# Substitutions in a minibinder against a DUF177 domain-containing protein

The target is a DUF177 domain-containing protein from the Bacteroidota/Chlorobiota group.

Target sequence: MAGNGKLSFMIQDLPDGKASKDVSLGLGELDLGENSLLEARVEFNFHKTQWFVDVSFSVNAVVKRQCQRSLKWFETSVESSYHVTYSSEFTHEEIDYSGGKKPFPNPDDPVTLDAEVRDSIVLELPIRPLHPDFIDENGQIKPFSTQTFGDTELETSVDPRWQALKHLK

Starting binder sequence: NLELYPTEVTFRAWTENDIEVEDTLFHEPTEEDIENARRDPTYYKRLMRELYRDLLAKVREKAAAQ

Modelled complex:
Amino acid sequence: MAGNGKLSFMIQDLPDGKASKDVSLGLGELDLGENSLLEARVEFNFHKTQWFVDVSFSVNAVVKRQCQRSLKWFETSVESSYHVTYSSEFTHEEIDYSGGKKPFPNPDDPVTLDAEVRDSIVLELPIRPLHPDFIDENGQIKPFSTQTFGDTELETSVDPRWQALKHLK
Amino acid sequence: NLELYPTEVTFRAWTENDIEVEDTLFHEPTEEDIENARRDPTYYKRLMRELYRDLLAKVREKAAAQ
Repeated sequence: MAGNGKLSFMIQDLPDGKASKDVSLGLGELDLGENSLLEARVEFNFHKTQWFVDVSFSVNAVVKRQCQRSLKWFETSVESSYHVTYSSEFTHEEIDYSGGKKPFPNPDDPVTLDAEVRDSIVLELPIRPLHPDFIDENGQIKPFSTQTFGDTELETSVDPRWQALKHLK
Repeated sequence: NLELYPTEVTFRAWTENDIEVEDTLFHEPTEEDIENARRDPTYYKRLMRELYRDLLAKVREKAAAQ
């Protein structure tokens, strides 16, 4: 689905030389699939010459995810960056982890970087979404704890219905 | 449809003498903007394009005044 134009620009409208564009995004203004954008700040840096345009961006975003273990929703911050070069010497798009190379678009077509910004955010997210309660201060996944039965925590996490079954096994 | 939120955009440029010029766009969607965007999925993109062009023109005027 196309974005709302906030992450778009016309190359012909850019001044020659260096320029920058700082843009705010609010709730859901970028489609992150299973994740929800709560807010973001995107800074574009442009360097336009007669033959090429370099576009770098940096992103600071807050994303809402659902924990795989507890199913609780949680917020996490993401920082990402990327760059793309537009040039007449490129005949097709080449996009990889280190950067993008694109031919100049038709003059009447805007450059739209919604996909690149989205991908930069998603690539910085852990594959497994885990609520911070399950992550220790060193960034390691906490082991499953034992549960207390009765007044205090027990060493095992059991539903009271399963206590009787232990004696039958 | 994406929801419409207030837009804040700052555009900066540097002259040949490294003098920084900038301007900021603030746009708060009106009830009319929201209704137009519901009727025409391209409305808000076209509005943003016009507002950005105006912003860039102001920055160019500031740069030329340097």

All structures and outcomes here are computed predictions of the interface, not measurements.

## The binder's first strand and its surroundings

Trial 1 makes F11->L in the binder's first strand, and the modelled interface deteriorates. The phenylalanine ring lies against target L14, P15, A19, S20, K21 and F46, whereas the leucine variant cannot be placed reliably. A smaller side chain probably underfills this largely nonpolar patch.

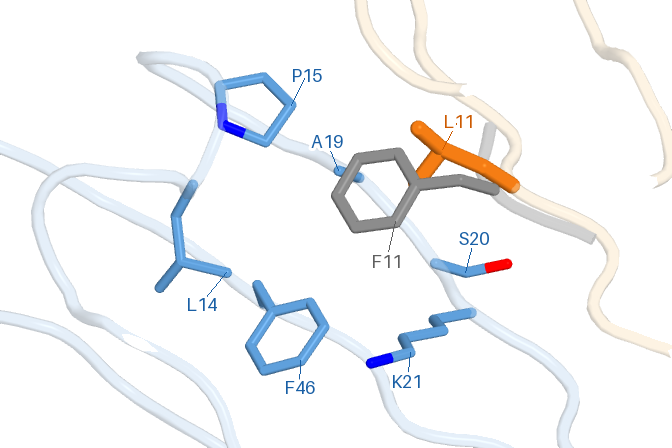
F11->L beside target L14, P15, K21 and F46, with the old side chain gray, the new one orange and target residues blue. In every panel, a dashed line is a polar contact in that particular model; the text counts only contacts that most of the models share.

With V9->T on the same strand, trial 2 deteriorates sharply. The valine rests against target K21 and V23, and the variant has no dependable binding position. Threonine is about the same size, so the likely cost is a hydroxyl in a nonpolar contact.

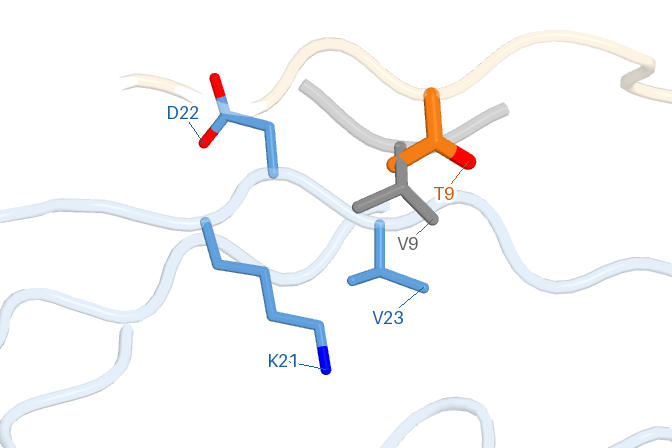
V9->T, overlaid on the earlier pose, near target K21, D22 and V23.

Trial 3 pairs T7->Q/L56->K, in the strand and the second helix, and the modelled interface deteriorates greatly. Binder T7 hydrogen-bonds to target K6, and binder L56 touches target D13. Longer polar side chains may fit these sites poorly, but the resulting complex is too uncertain to show which is responsible.

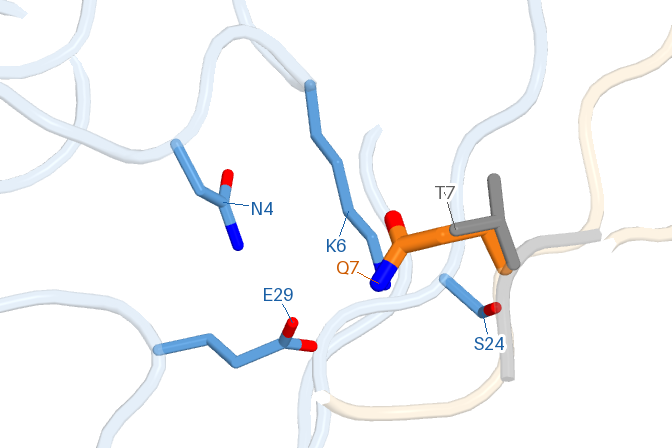
T7->Q, overlaid on the earlier pose, near target N4, K6, S24 and E29.

A large deterioration follows T10->K/R12->T/Y44->H in trial 4. Binder T10 and R12 pair through their backbones with target D22 and S20, while Y44 on the helix meets target N4. Threonine cannot keep the arginine's salt bridge to target D22, which may partly explain why no reliable complex emerges.

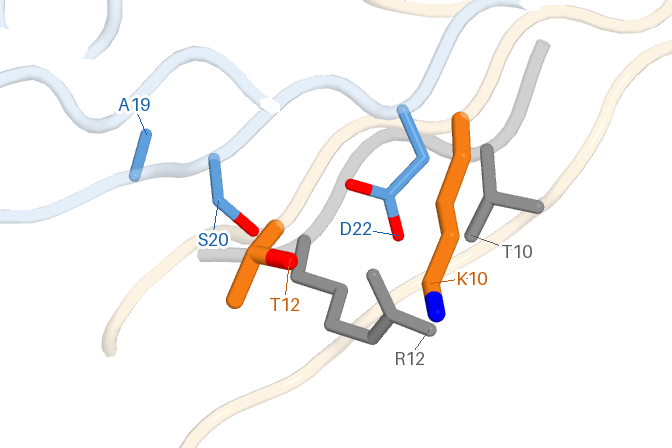
R12->T and T10->K, overlaid on the earlier pose, near target A19, S20 and D22.

In trial 5, the strand substitutions T7->D/A13->Q make the modelled interface deteriorate severely. Binder T7 originally contacts target K6, and A13 only grazes target P15, K18 and A19. The variant's placement is uncertain. Both trials that replace T7 fare badly, although neither isolates it.

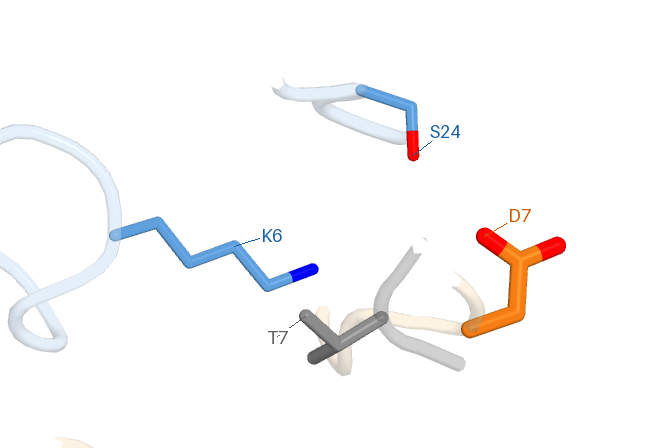
T7->D, overlaid on the earlier pose, near target K6 and S24.

## The binder's second helix and the target's N-terminal segment

Trial 6 introduces T42->E/K45->A early in the second helix, and the modelled interface improves. Binder K45 lies against target A2, G3 and N4, whereas alanine only brushes G3, N4 and G5. Binder E42 adds a faint contact with target A2. Relief of crowding or a shift in charge could help, but the contacts do not settle the cause. Both substitutions are carried forward.

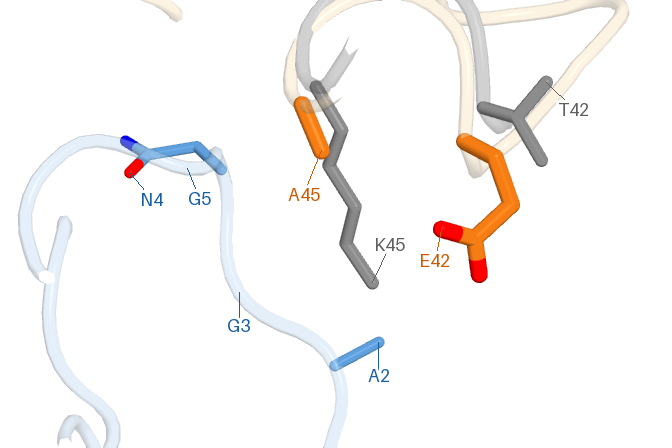
K45->A and T42->E beside target A2, G3, N4 and G5.

Y52->Q, midway along the helix, improves the modelled interface greatly in trial 7. The tyrosine lies against target K6 and K21 and hydrogen-bonds to the K6 backbone. Glutamine instead bonds to the target's G5 backbone and to K21, suggesting that a slimmer, flexible amide better links the target's loop and strand. Nearby, binder A45 gains a contact with target N4 as Y44 loses one. Q52 is kept.

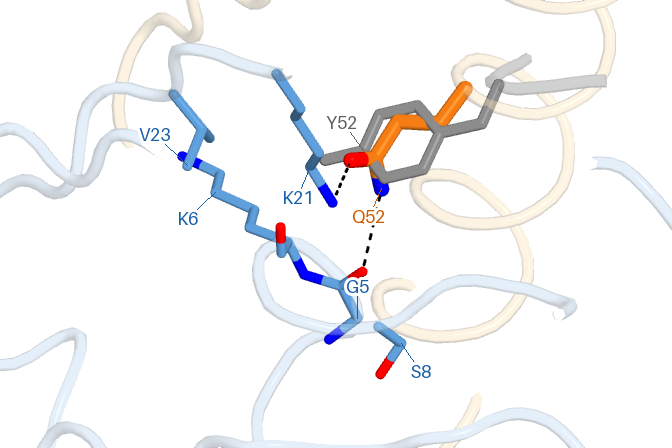
Y52->Q beside target G5, K6, S8, K21 and V23.

Trial 8 tests Q52->E/L56->Y, and the modelled interface is about level with the best design so far. Glutamate forms a salt bridge with target K21 but gives up the bond to the G5 backbone. Tyrosine touches target D13, where leucine reaches both D13 and L14. Binder F11 gains contacts with target L14, P15 and A19, so gains and losses may cancel. Neither substitution is retained.

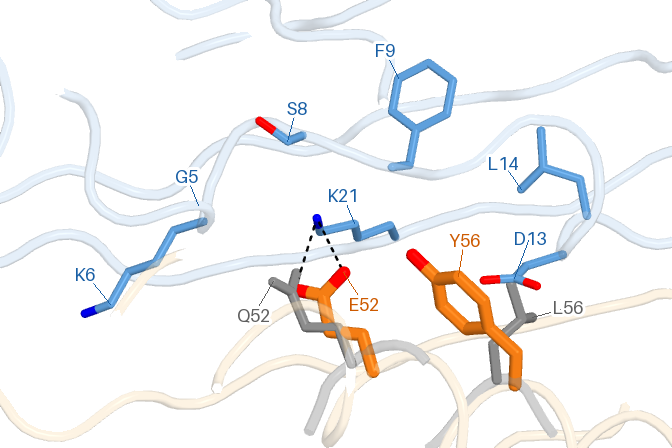
Q52->E and L56->Y beside target G5, D13, L14 and K21.

The modelled interface improves in trial 9, with E8->D/L56->Y/A63->L. Binder D8 keeps the strand's backbone pairing with target S24. With Q52 as its neighbor, Y56 lies against target F9, D13 and K21 and hydrogen-bonds to K21 and the S8 backbone. Near the helix end, L63 reaches target P15, which alanine does not, and binder F11 gains the same contacts as in trial 8. Fuller packing plausibly explains the gain, though no single substitution can be credited. All three join the best design so far.

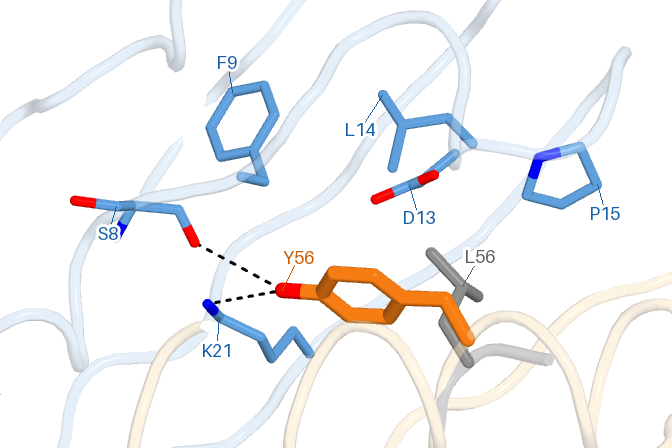
L56->Y beside target S8, F9, D13 and K21.

Trial 10, E42->D/Y56->F, leaves the modelled interface essentially unchanged. The shorter acid loses its contact with target M1. Phenylalanine lacks the tyrosine's hydrogen bonds but still meets target F9, D13 and K21, and adds L14. The ring may therefore matter more than the hydroxyl. The binder keeps E42 and Y56.

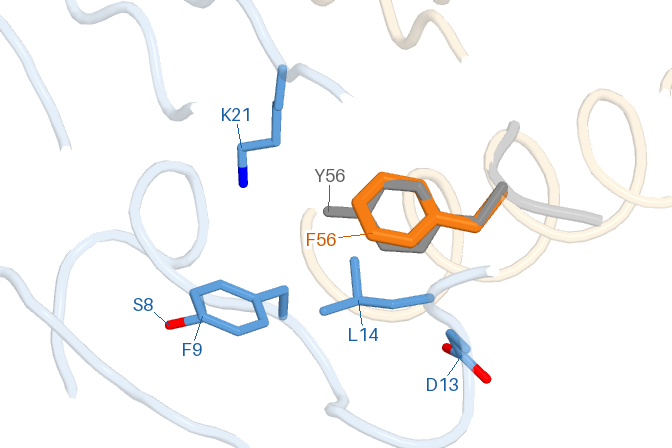
Y56->F beside target S8, F9, D13, L14 and K21.

## The paired strands and adjoining positions

In trial 11, T10->R/F11->W causes the modelled interface to deteriorate. Arginine preserves the backbone pairing with target D22. Tryptophan keeps most of the phenylalanine's partners but loses target P15, and binder Y56 no longer rests against target K21. The larger ring may disturb its neighbors, though an effect of the arginine cannot be excluded.

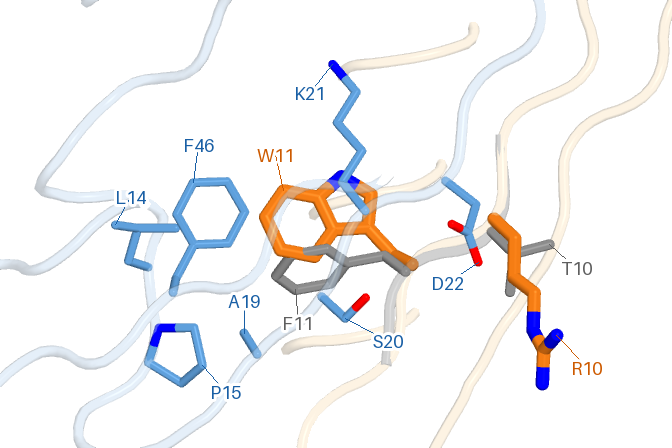
F11->W and T10->R beside target L14, P15, K21, D22 and F46.

Trial 12 combines F11->L/A13->G/Q52->E, and the deterioration is large. No trustworthy complex is predicted. Leucine removes the ring from the patch around target L14 and F46, glycine may loosen the strand, and glutamate cannot donate a hydrogen bond to target G5. These costs may add up.

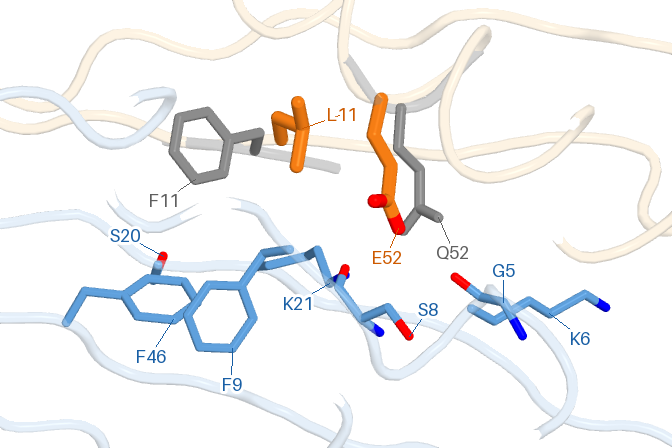
F11->L and Q52->E, overlaid on the earlier pose, near target G5, K6, K21 and F46.

The modelled interface deteriorates with Y5->F/F11->L/W14->Y in trial 13. Binder L11 retains only target K21, which supports the idea that leucine underfills the site. Further along the strand, Y14 stays paired with target K18 but loses A19 and S20. In the preceding loop, F5 loses target G26.

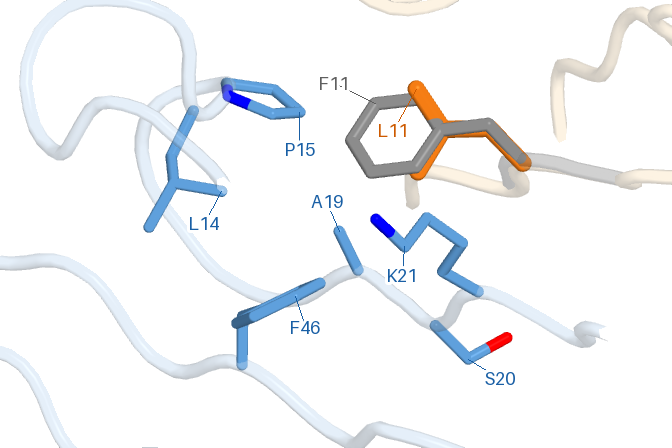
F11->L beside target L14, P15, A19, S20, K21 and F46.

Trial 14 makes T10->I/R12->L/Q52->L, and the modelled interface deteriorates steeply. Leucine can reproduce neither the salt bridge from binder R12 to target D22 nor the hydrogen bonds from Q52 to target G5 and K21. Losing these polar links may be why the variant has no clear docking position.

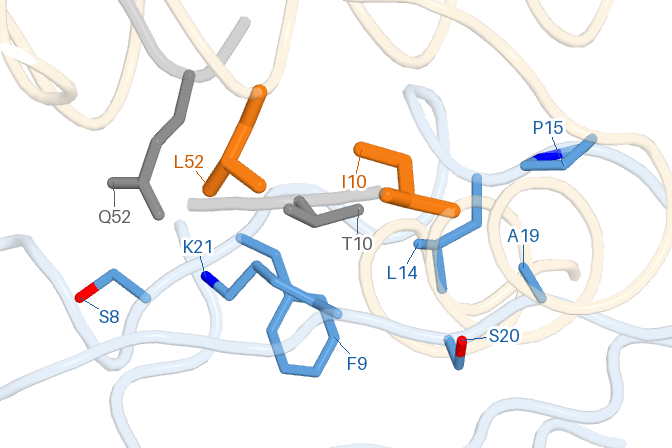
Q52->L and T10->I, overlaid on the earlier pose, near target S8, F9, S20 and K21.

## The binder's loops and nearby strand and helix positions

Y5->F/D8->R/A45->R makes little difference to the modelled interface in trial 15. Binder F5 still lies against target L27 and E29, R8 maintains the backbone pairing with target S24, and R45 touches target A2 and N4. These positions appear tolerant, at least in combination. None of the substitutions is adopted.

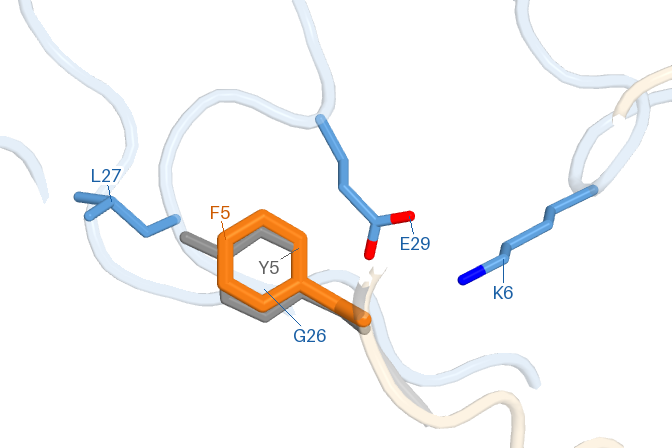
Y5->F beside target K6, G26, L27 and E29.

In trial 16, F11->V/E42->Y/R49->Y brings a severe deterioration. The binder shifts, and none of the new side chains holds a stable contact. Gone are the packing around binder F11, the contact from E42 to target M1, and the hydrogen bond from R49 on the helix to the target's A2 backbone. Losing the F11 ring is a plausible contributor.

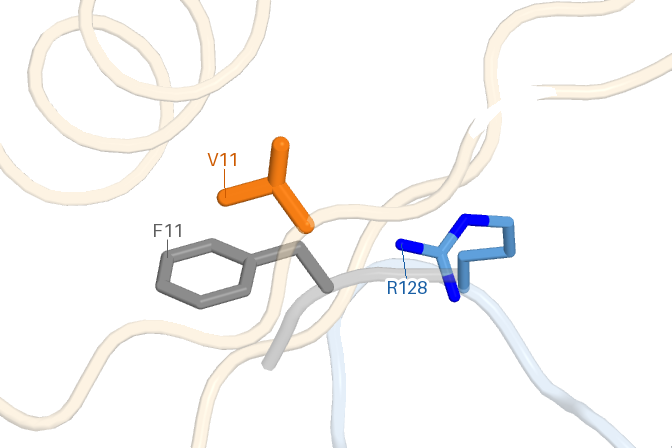
F11->V near target R128, with the old binder overlaid on the new pose.

Trial 17 makes the loop substitutions Y5->F/P41->I, and the modelled interface deteriorates greatly. Binder Y5 meets target G26, L27 and E29, while P41 has no lasting target contact. The variant cannot be positioned with confidence, and contacts do not explain why. Since Y5->F is tolerated in trial 15, the proline may help shape the entry to the second helix.

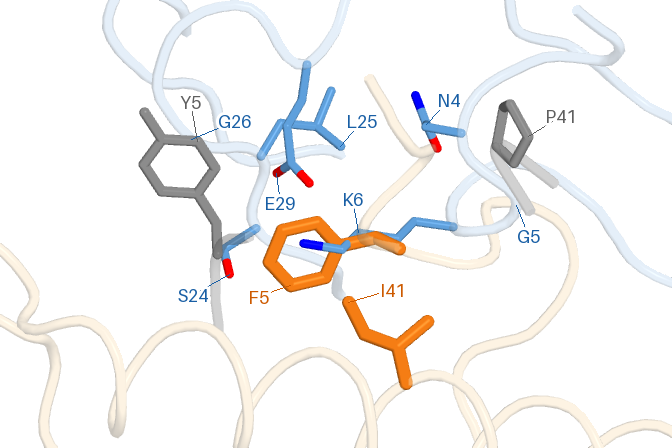
Y5->F and P41->I, overlaid on the earlier pose, near target N4, K6, G26 and E29.

## The whole interface

The best design overall comes from trial 9 and carries E8->D/T42->E/K45->A/Y52->Q/L56->Y/A63->L. Its modelled interface improves greatly on the start and is predicted with confidence.

Final binder sequence: NLELYPTDVTFRAWTENDIEVEDTLFHEPTEEDIENARRDPEYYARLMRELQRDLYAKVREKLAAQ

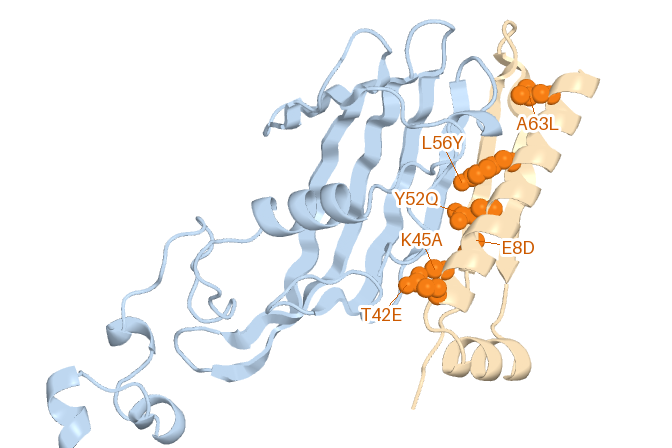
The final complex, with the target pale blue, the binder pale orange and side chains that differ from the start as orange spheres.

The predictions favor a binder strand whose positions 8, 10, 12 and 14 pair with the target's backbone at S24, D22, S20 and K18. On that strand, they prefer nonpolar valine at 9 and phenylalanine at 11. Binder T7 beside target K6, and R12 opposite target D22, also seem worth keeping, although neither is tested alone.

On the binder's helix, the clearest preference is glutamine at 52, linking target G5 and K21. Grouped substitutions also support an aromatic ring at 56, leucine at 63 against target P15, and an acid at 42 together with alanine at 45, though 45 appears tolerant.

The predictions disfavor polar threonine at binder position 9 and smaller aliphatic residues at 11. Less certainly, they argue against tryptophan at 11, nonpolar replacements for R12 and Q52, and removal of P41.